User: What surface does this minibinder cover on its target, a DUF6922 domain-containing protein from the Parcubacteria group?

Target: MKRKTMVSKKQLPEIFRPFLWWAKWGDLDVEVDKEDIIVSAVNEGSLSHWRWLIGMYGKDTIRKVLENRLASEFHPESRSLAKAIFSLSGFRHARESIH

Starting binder: LSRRTRILYAIQAKALQLALEKGLIKDVDEPPEGWEKVDQLMKAAGPGMPIEKAVELVREQMEKLGLSPEDIERLAAEFKRALEAAQ

Advisor: It covers a mostly helical surface where the target's hydrophobic L47, I54, L81, A84 and I85 lie among charged E44, R51, K59 and E77. The 87-residue binder lays its first helix along target E77 to A84, runs a loop past target R51 and I85, and brings its second helix to target L47 and S48. All structures and outcomes here come from computation, not measurement.

User: Binder E33, in the second helix, only grazes target R51. Any predicted binding penalty from E33R?

Advisor: None; it's a large predicted bonus, and this variant becomes the current lead. R33 rests against target R51, bringing two positive charges close together. Arginines can stack their flat ends, which may help, but the contacts don't explain a gain this big.

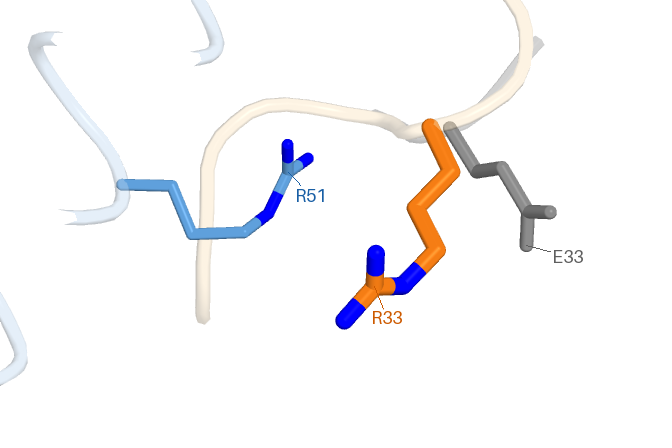
E33R beside target R51, with the old side chain in gray, the new one in orange and the target residue in blue. In every panel, a dashed line is a polar contact in that particular model; the text counts only contacts that most of the models share.

User: Binder Q40, in the same helix, has no consistent target contact. Could Q40K cost the binder some of its modelled grip?

Advisor: Yes, the modelled grip loosens, so Q40 stays. K40 just brushes target S48, while binder E36 loses its hydrogen bond to that serine's backbone. The lysine may disturb its neighbor while adding little itself.

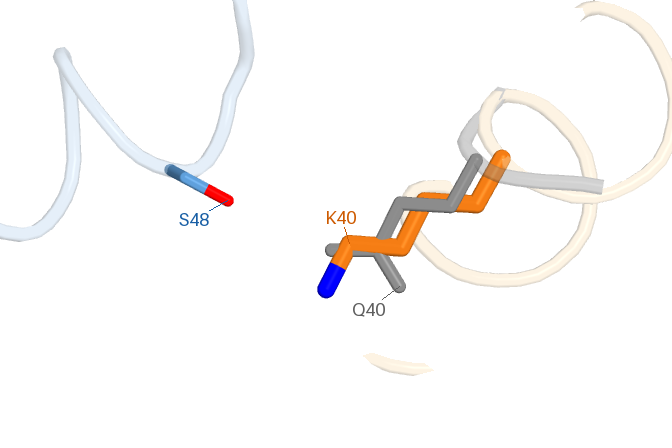
Q40K beside target S48.

User: Also in the second helix, binder E36 contacts target L47 and S48, bonds to the S48 backbone and forms a salt bridge with R51. Binder K43 skims target S46. What's the predicted outcome of E36R with K43G?

Advisor: A large reduction in predicted binding, so neither is kept. No reliable bound arrangement emerges. Reversing the charge facing target R51 could cause repulsion, and glycine could weaken the helix, but their effects can't be separated.

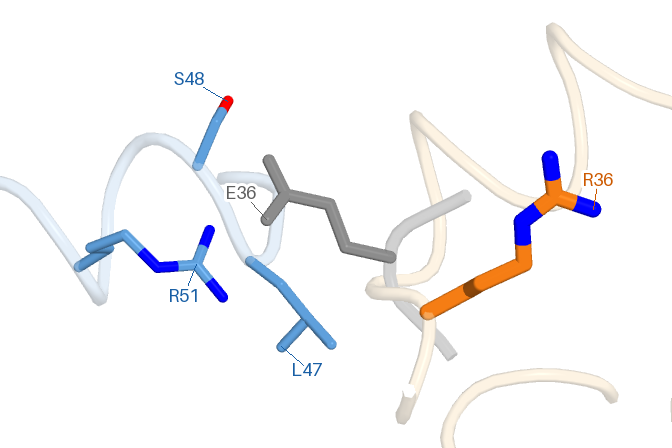
E36R laid onto the earlier design's pose, with target L47, S48 and R51.

User: Binder P31, in the loop, nestles among target L47, W50, R51, I54 and I85, and its backbone hydrogen-bonds to R51. Is the P31E variant expected to outperform the current lead?

Advisor: No, it's expected to underperform badly, and proline stays. E31 forms a salt bridge with target R51, but binder E30 loses its own, and the proline's packing disappears. Binder L1 also loses its bond to target E44, and binder A10 its contact with target E77. A charged group probably makes a poor filling for this largely hydrophobic patch.

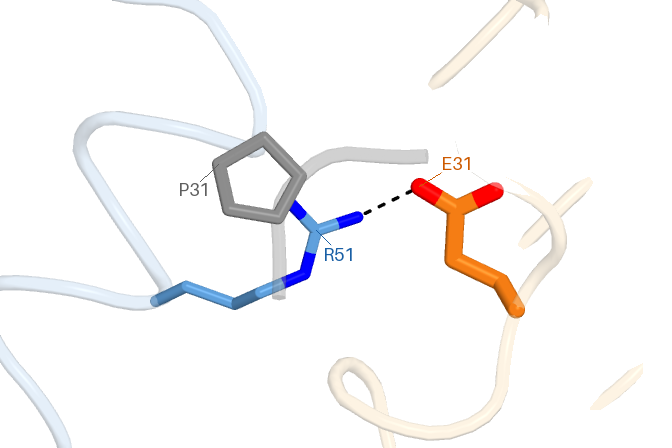
P31E near target R51, with the old binder laid onto the new pose.

User: Binder R6, in the first helix, lies against target H75 and forms a salt bridge with E77, while binder E36 pairs with target R51. Assume R6I and E36K are introduced. Is binding predicted to drop?

Advisor: Yes, it's predicted to drop steeply, and both are discarded. The binder can't be placed with confidence. Each substitution removes one partner of a salt bridge, so either or both could be responsible.

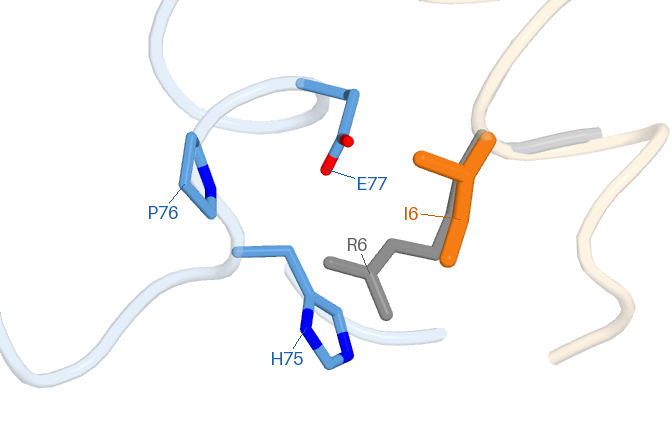
R6I laid onto the earlier design's pose, with target H75, P76 and E77.

User: In the binder's loop, D29 lightly touches target K59, and P31 fills the patch around target L47. Is the variant with D29E and P31A a stronger or weaker predicted binder than the current lead?

Advisor: Much weaker in the prediction, so the lead stands. E29 meets target I54, while A31 retains only target L47 and the backbone bond to R51. The pose shifts: binder R6 swaps target E77 for E44, binder Y9 gains contact with target G45 and S46, and binder L1 loses its bond to target E44. Losing the proline ring may let the binder slide, though D29E could contribute.

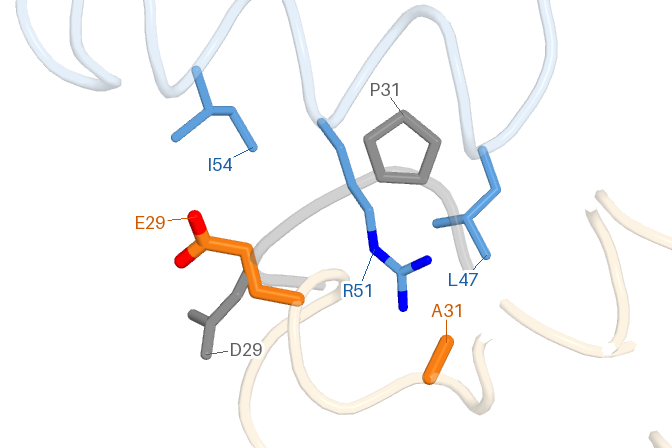
P31A and D29E with target L47, R51 and I54, the old binder laid onto the new pose.

User: In the first helix, binder Y9 leans on target L47, E77 and L81 and bonds to the G45 backbone. Binder A13 sits against target S80 and L81. Any predicted penalty from Y9L with A13G?

Advisor: Yes, a heavy predicted penalty, and neither carries forward. There is no dependable pose to inspect. Leucine lacks tyrosine's hydrogen-bonding group, and glycine removes packing and makes helices more flexible, so both are plausible causes.

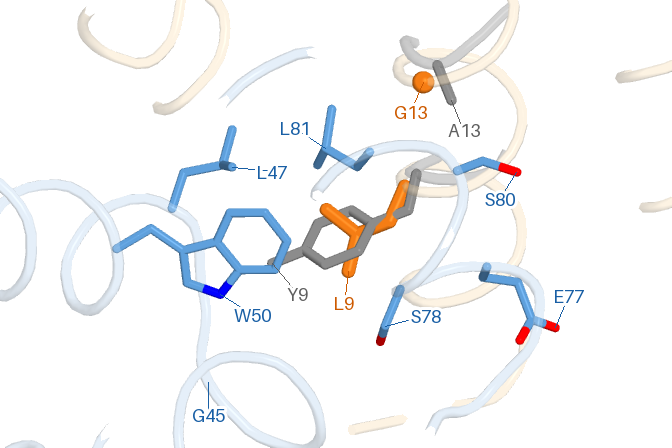
Y9L and A13G with target residues including G45, L47, E77, S80 and L81.

User: Back at binder P31, whose ring meets the target's hydrophobic patch, could P31S alone cost some predicted grip?

Advisor: Yes, the predicted grip loosens, so proline remains. S31 contacts only target R51. Binder E30 loses its salt bridge to that arginine, and binder E36 its bond to the target S48 backbone. Small, polar serine probably supplies neither the ring's nonpolar surface nor its rigidity.

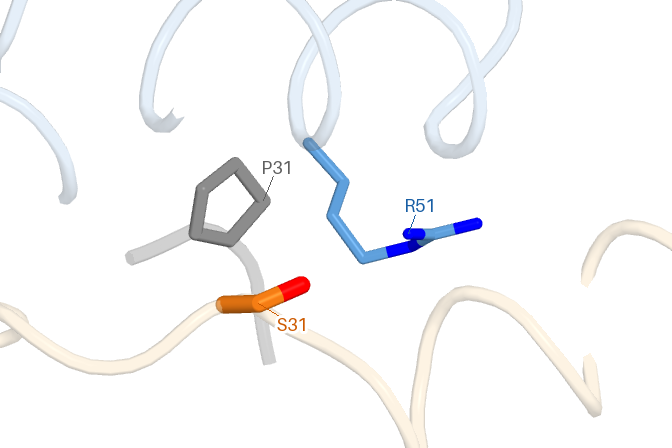
P31S beside target R51, with the old binder laid onto the new pose.

User: With binder D29 skimming target K59 and binder P31 in that same patch, what's the computed outcome of D29W plus P31Y?

Advisor: A reduction in computed binding, leaving the lead unchanged. W29 touches target I85 and bonds through its backbone to K59. Y31 contacts target L47, R51, I54 and I85 and bonds to the L47 backbone, but lacks proline's W50 contact and backbone bond to R51. Other contacts rearrange too. Added bulk may not replace proline's particular fit, although neither substitution is isolated.

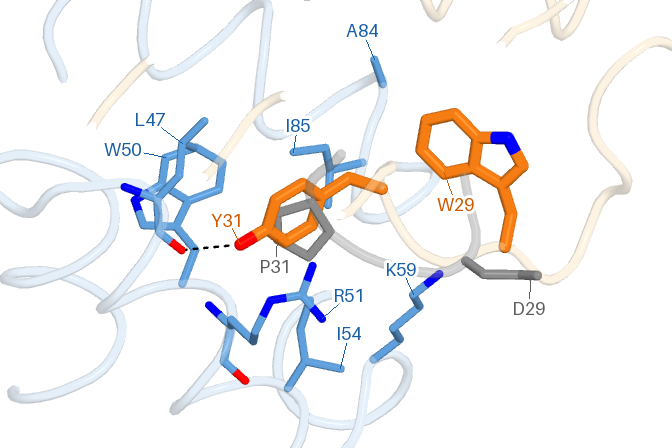
P31Y and D29W with target residues including L47, R51, I54, K59 and I85.

User: Binder A10, in the first helix, sits against target E77, and binder D29 hardly reaches target K59. Is the variant with A10F and D29F predicted to outperform the current lead?

Advisor: No, it's predicted to underperform by a wide margin and is dropped. Its placement is uncertain, so contacts offer no explanation. Phenylalanine may be too large for alanine's space, or the loop may suffer from the other ring.

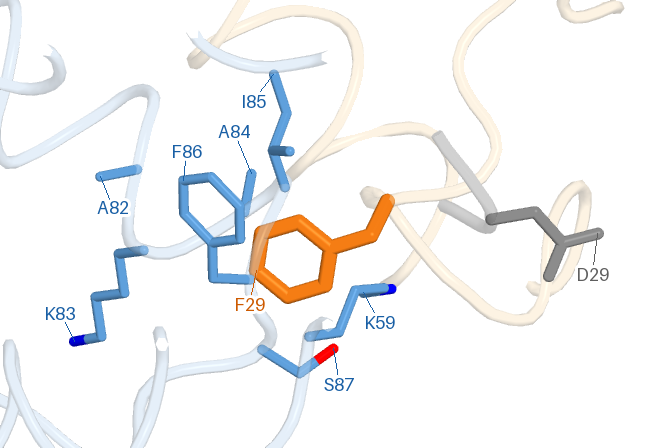
D29F laid onto the earlier design's pose, with target K59 and A82 through S87.

User: Binder W35, in the second helix, grazes target L47, part of the patch that binder P31 covers. Assume P31L and W35Y are introduced. Is binding predicted to drop?

Advisor: Yes, it's predicted to drop sharply, so both are left behind. No convincing complex results. Leucine is hydrophobic but can't constrain a backbone as proline does, which may matter; replacing the tryptophan could also unsettle the binder's fold.

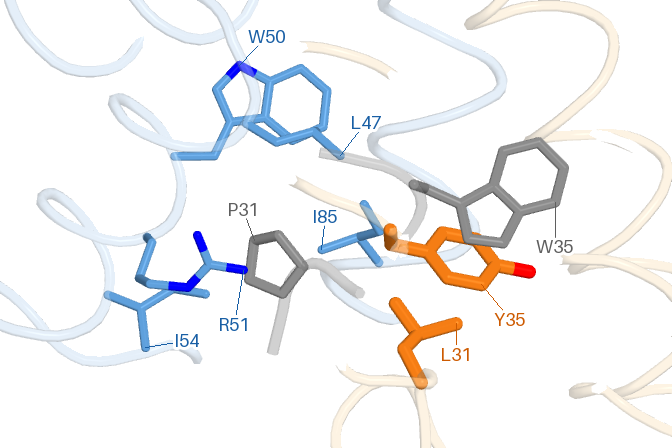
P31L and W35Y laid onto the earlier design's pose, with target L47, W50, R51, I54 and I85.

User: Binder Q12, in the first helix, contacts target L81, and binder D39, in the second, just reaches target S46. Do Q12I and D39E make a stronger or weaker predicted binder?

Advisor: A stronger one, by prediction, and it becomes the current lead. I12 keeps the contact with target L81, while E39 lies against target S46 and L47 and hydrogen-bonds to the L47 backbone. Binder P31 loses target I54, and binder E36 its bond to the target S48 backbone. Isoleucine plausibly suits a leucine neighbor and glutamate reaches farther than aspartate, but the credit belongs to the pair.

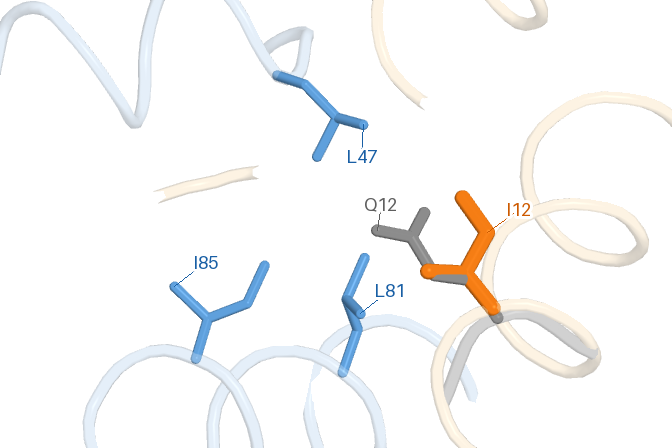
Q12I with target L47, L81 and I85.

User: Binder E39 now holds target S46 and L47. Any computed binding penalty from E39Y?

Advisor: Yes, a large computed penalty, so glutamate stays. Y39 still touches target S46 but loses both the packing and the hydrogen bond at L47. This suggests that a flexible carboxylate suits this stretch of backbone better than a bulky ring.

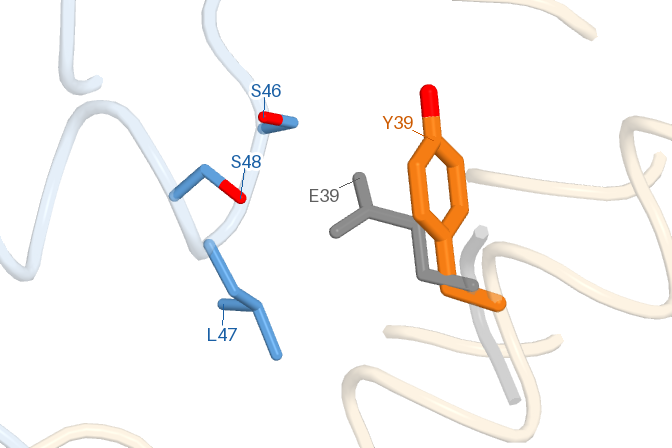
E39Y with target S46, L47 and S48.

User: At the binder's tip, L1 contacts target E44 and H75 and bonds through its backbone to E44. Binder Y9 touches target L47, E77 and L81 and bonds to the G45 and L47 backbones. Could L1Q with Y9H cost some modelled grip?

Advisor: No, the modelled grip tightens, making this the current lead. Q1 touches target E44 and hydrogen-bonds to the E44 and G45 backbones, while H9 keeps only target L81. Binder Q40 gains a bond to target S48, binder P31 regains target I54, and binder R6 loses its salt bridge to target E77. Glutamine may take over some of tyrosine's backbone bonding, though neither substitution appears alone.

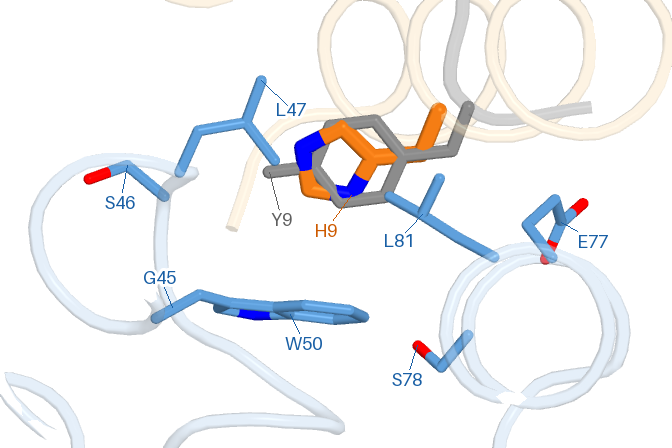
Y9H with target residues including G45, L47, E77 and L81.

User: Binder A10 still meets target E77, and binder E36 engages target L47, S48 and R51. What's the predicted outcome of A10V with E36K?

Advisor: A large predicted reduction, so the lead holds. V10 keeps target E77, and K36 touches the same target residues as before, but a like-charge encounter with R51 replaces the salt bridge. Binder P31 loses target W50 and I54, and binder Q1 its bond to target G45. Charge reversal is a likely cause, consistent with the other E36 variants, though each carries a second substitution.

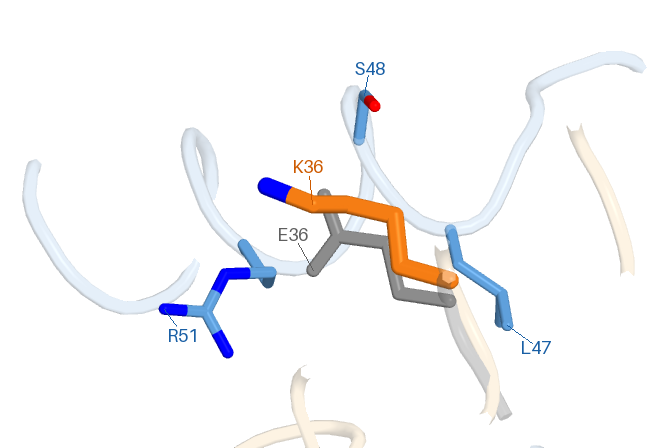
E36K with target L47, S48 and R51.

User: Binder L16, in the first helix, rests on target A84, and the backbone of binder D29 now bonds to target K59. Is L16P with D29Q expected to outperform the current lead?

Advisor: No, it's expected to underperform greatly, and neither is retained. Neither new residue holds a consistent target contact. Binder Q1 loses its packing against target E44 and its bond to G45, although binder R6 recovers its salt bridge to target E77. Proline probably distorts the helix, and D29Q may add to the loss.

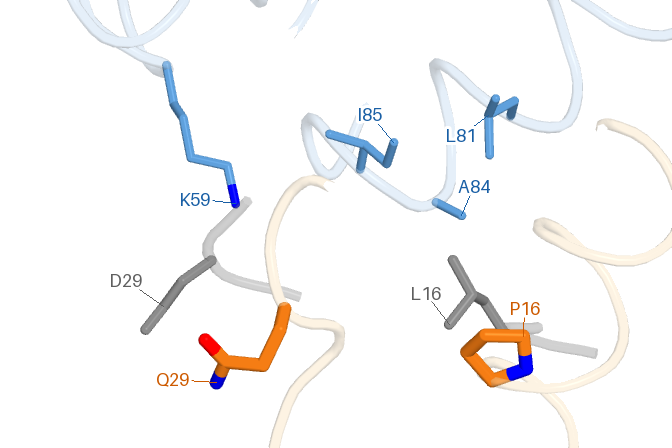
D29Q and L16P with target K59, L81, A84 and I85.

User: Which design comes out best overall?

Advisor: The one carrying L1Q, Y9H, Q12I, E33R and D39E. It is predicted to bind far better than the start, with a confidently modelled interface.

Final binder: QSRRTRILHAIIAKALQLALEKGLIKDVDEPPRGWEKVEQLMKAAGPGMPIEKAVELVREQMEKLGLSPEDIERLAAEFKRALEAAQ

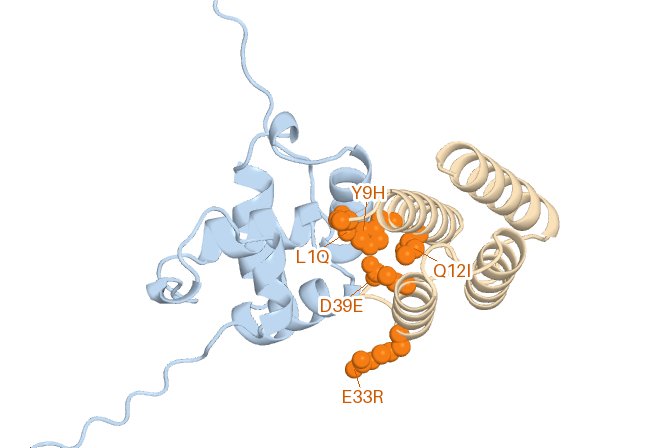
The whole final complex, with the target in pale blue, the binder in pale orange and side chains that differ from the start as orange spheres.

User: What does this target want from a binder?

Advisor: The predictions favor proline at binder position 31, set among target L47, W50, R51, I54 and I85; every variant replacing it fares worse. Nearby, they favor acidic binder E30 and E36 paired with target R51, and binder E39 reaching the target L47 backbone. Binder position 33 prefers arginine to glutamate despite neighboring target R51, so charge matching alone is an incomplete guide.

Along the binder's first helix, the favored design sets small A10 and A13 and hydrophobic I12 and L16 against target E77 to A84, with binder R6 on target H75 and E77. Binder Q1 and H9 are favored as a pair, the glutamine bonding to the target's backbone.

The predictions argue against lysine at binder position 40 and tyrosine at 39. Less certainly, because these come from paired substitutions, they also disfavor positive charge at 36, larger side chains at 10, and glycine or proline within the contacting helices.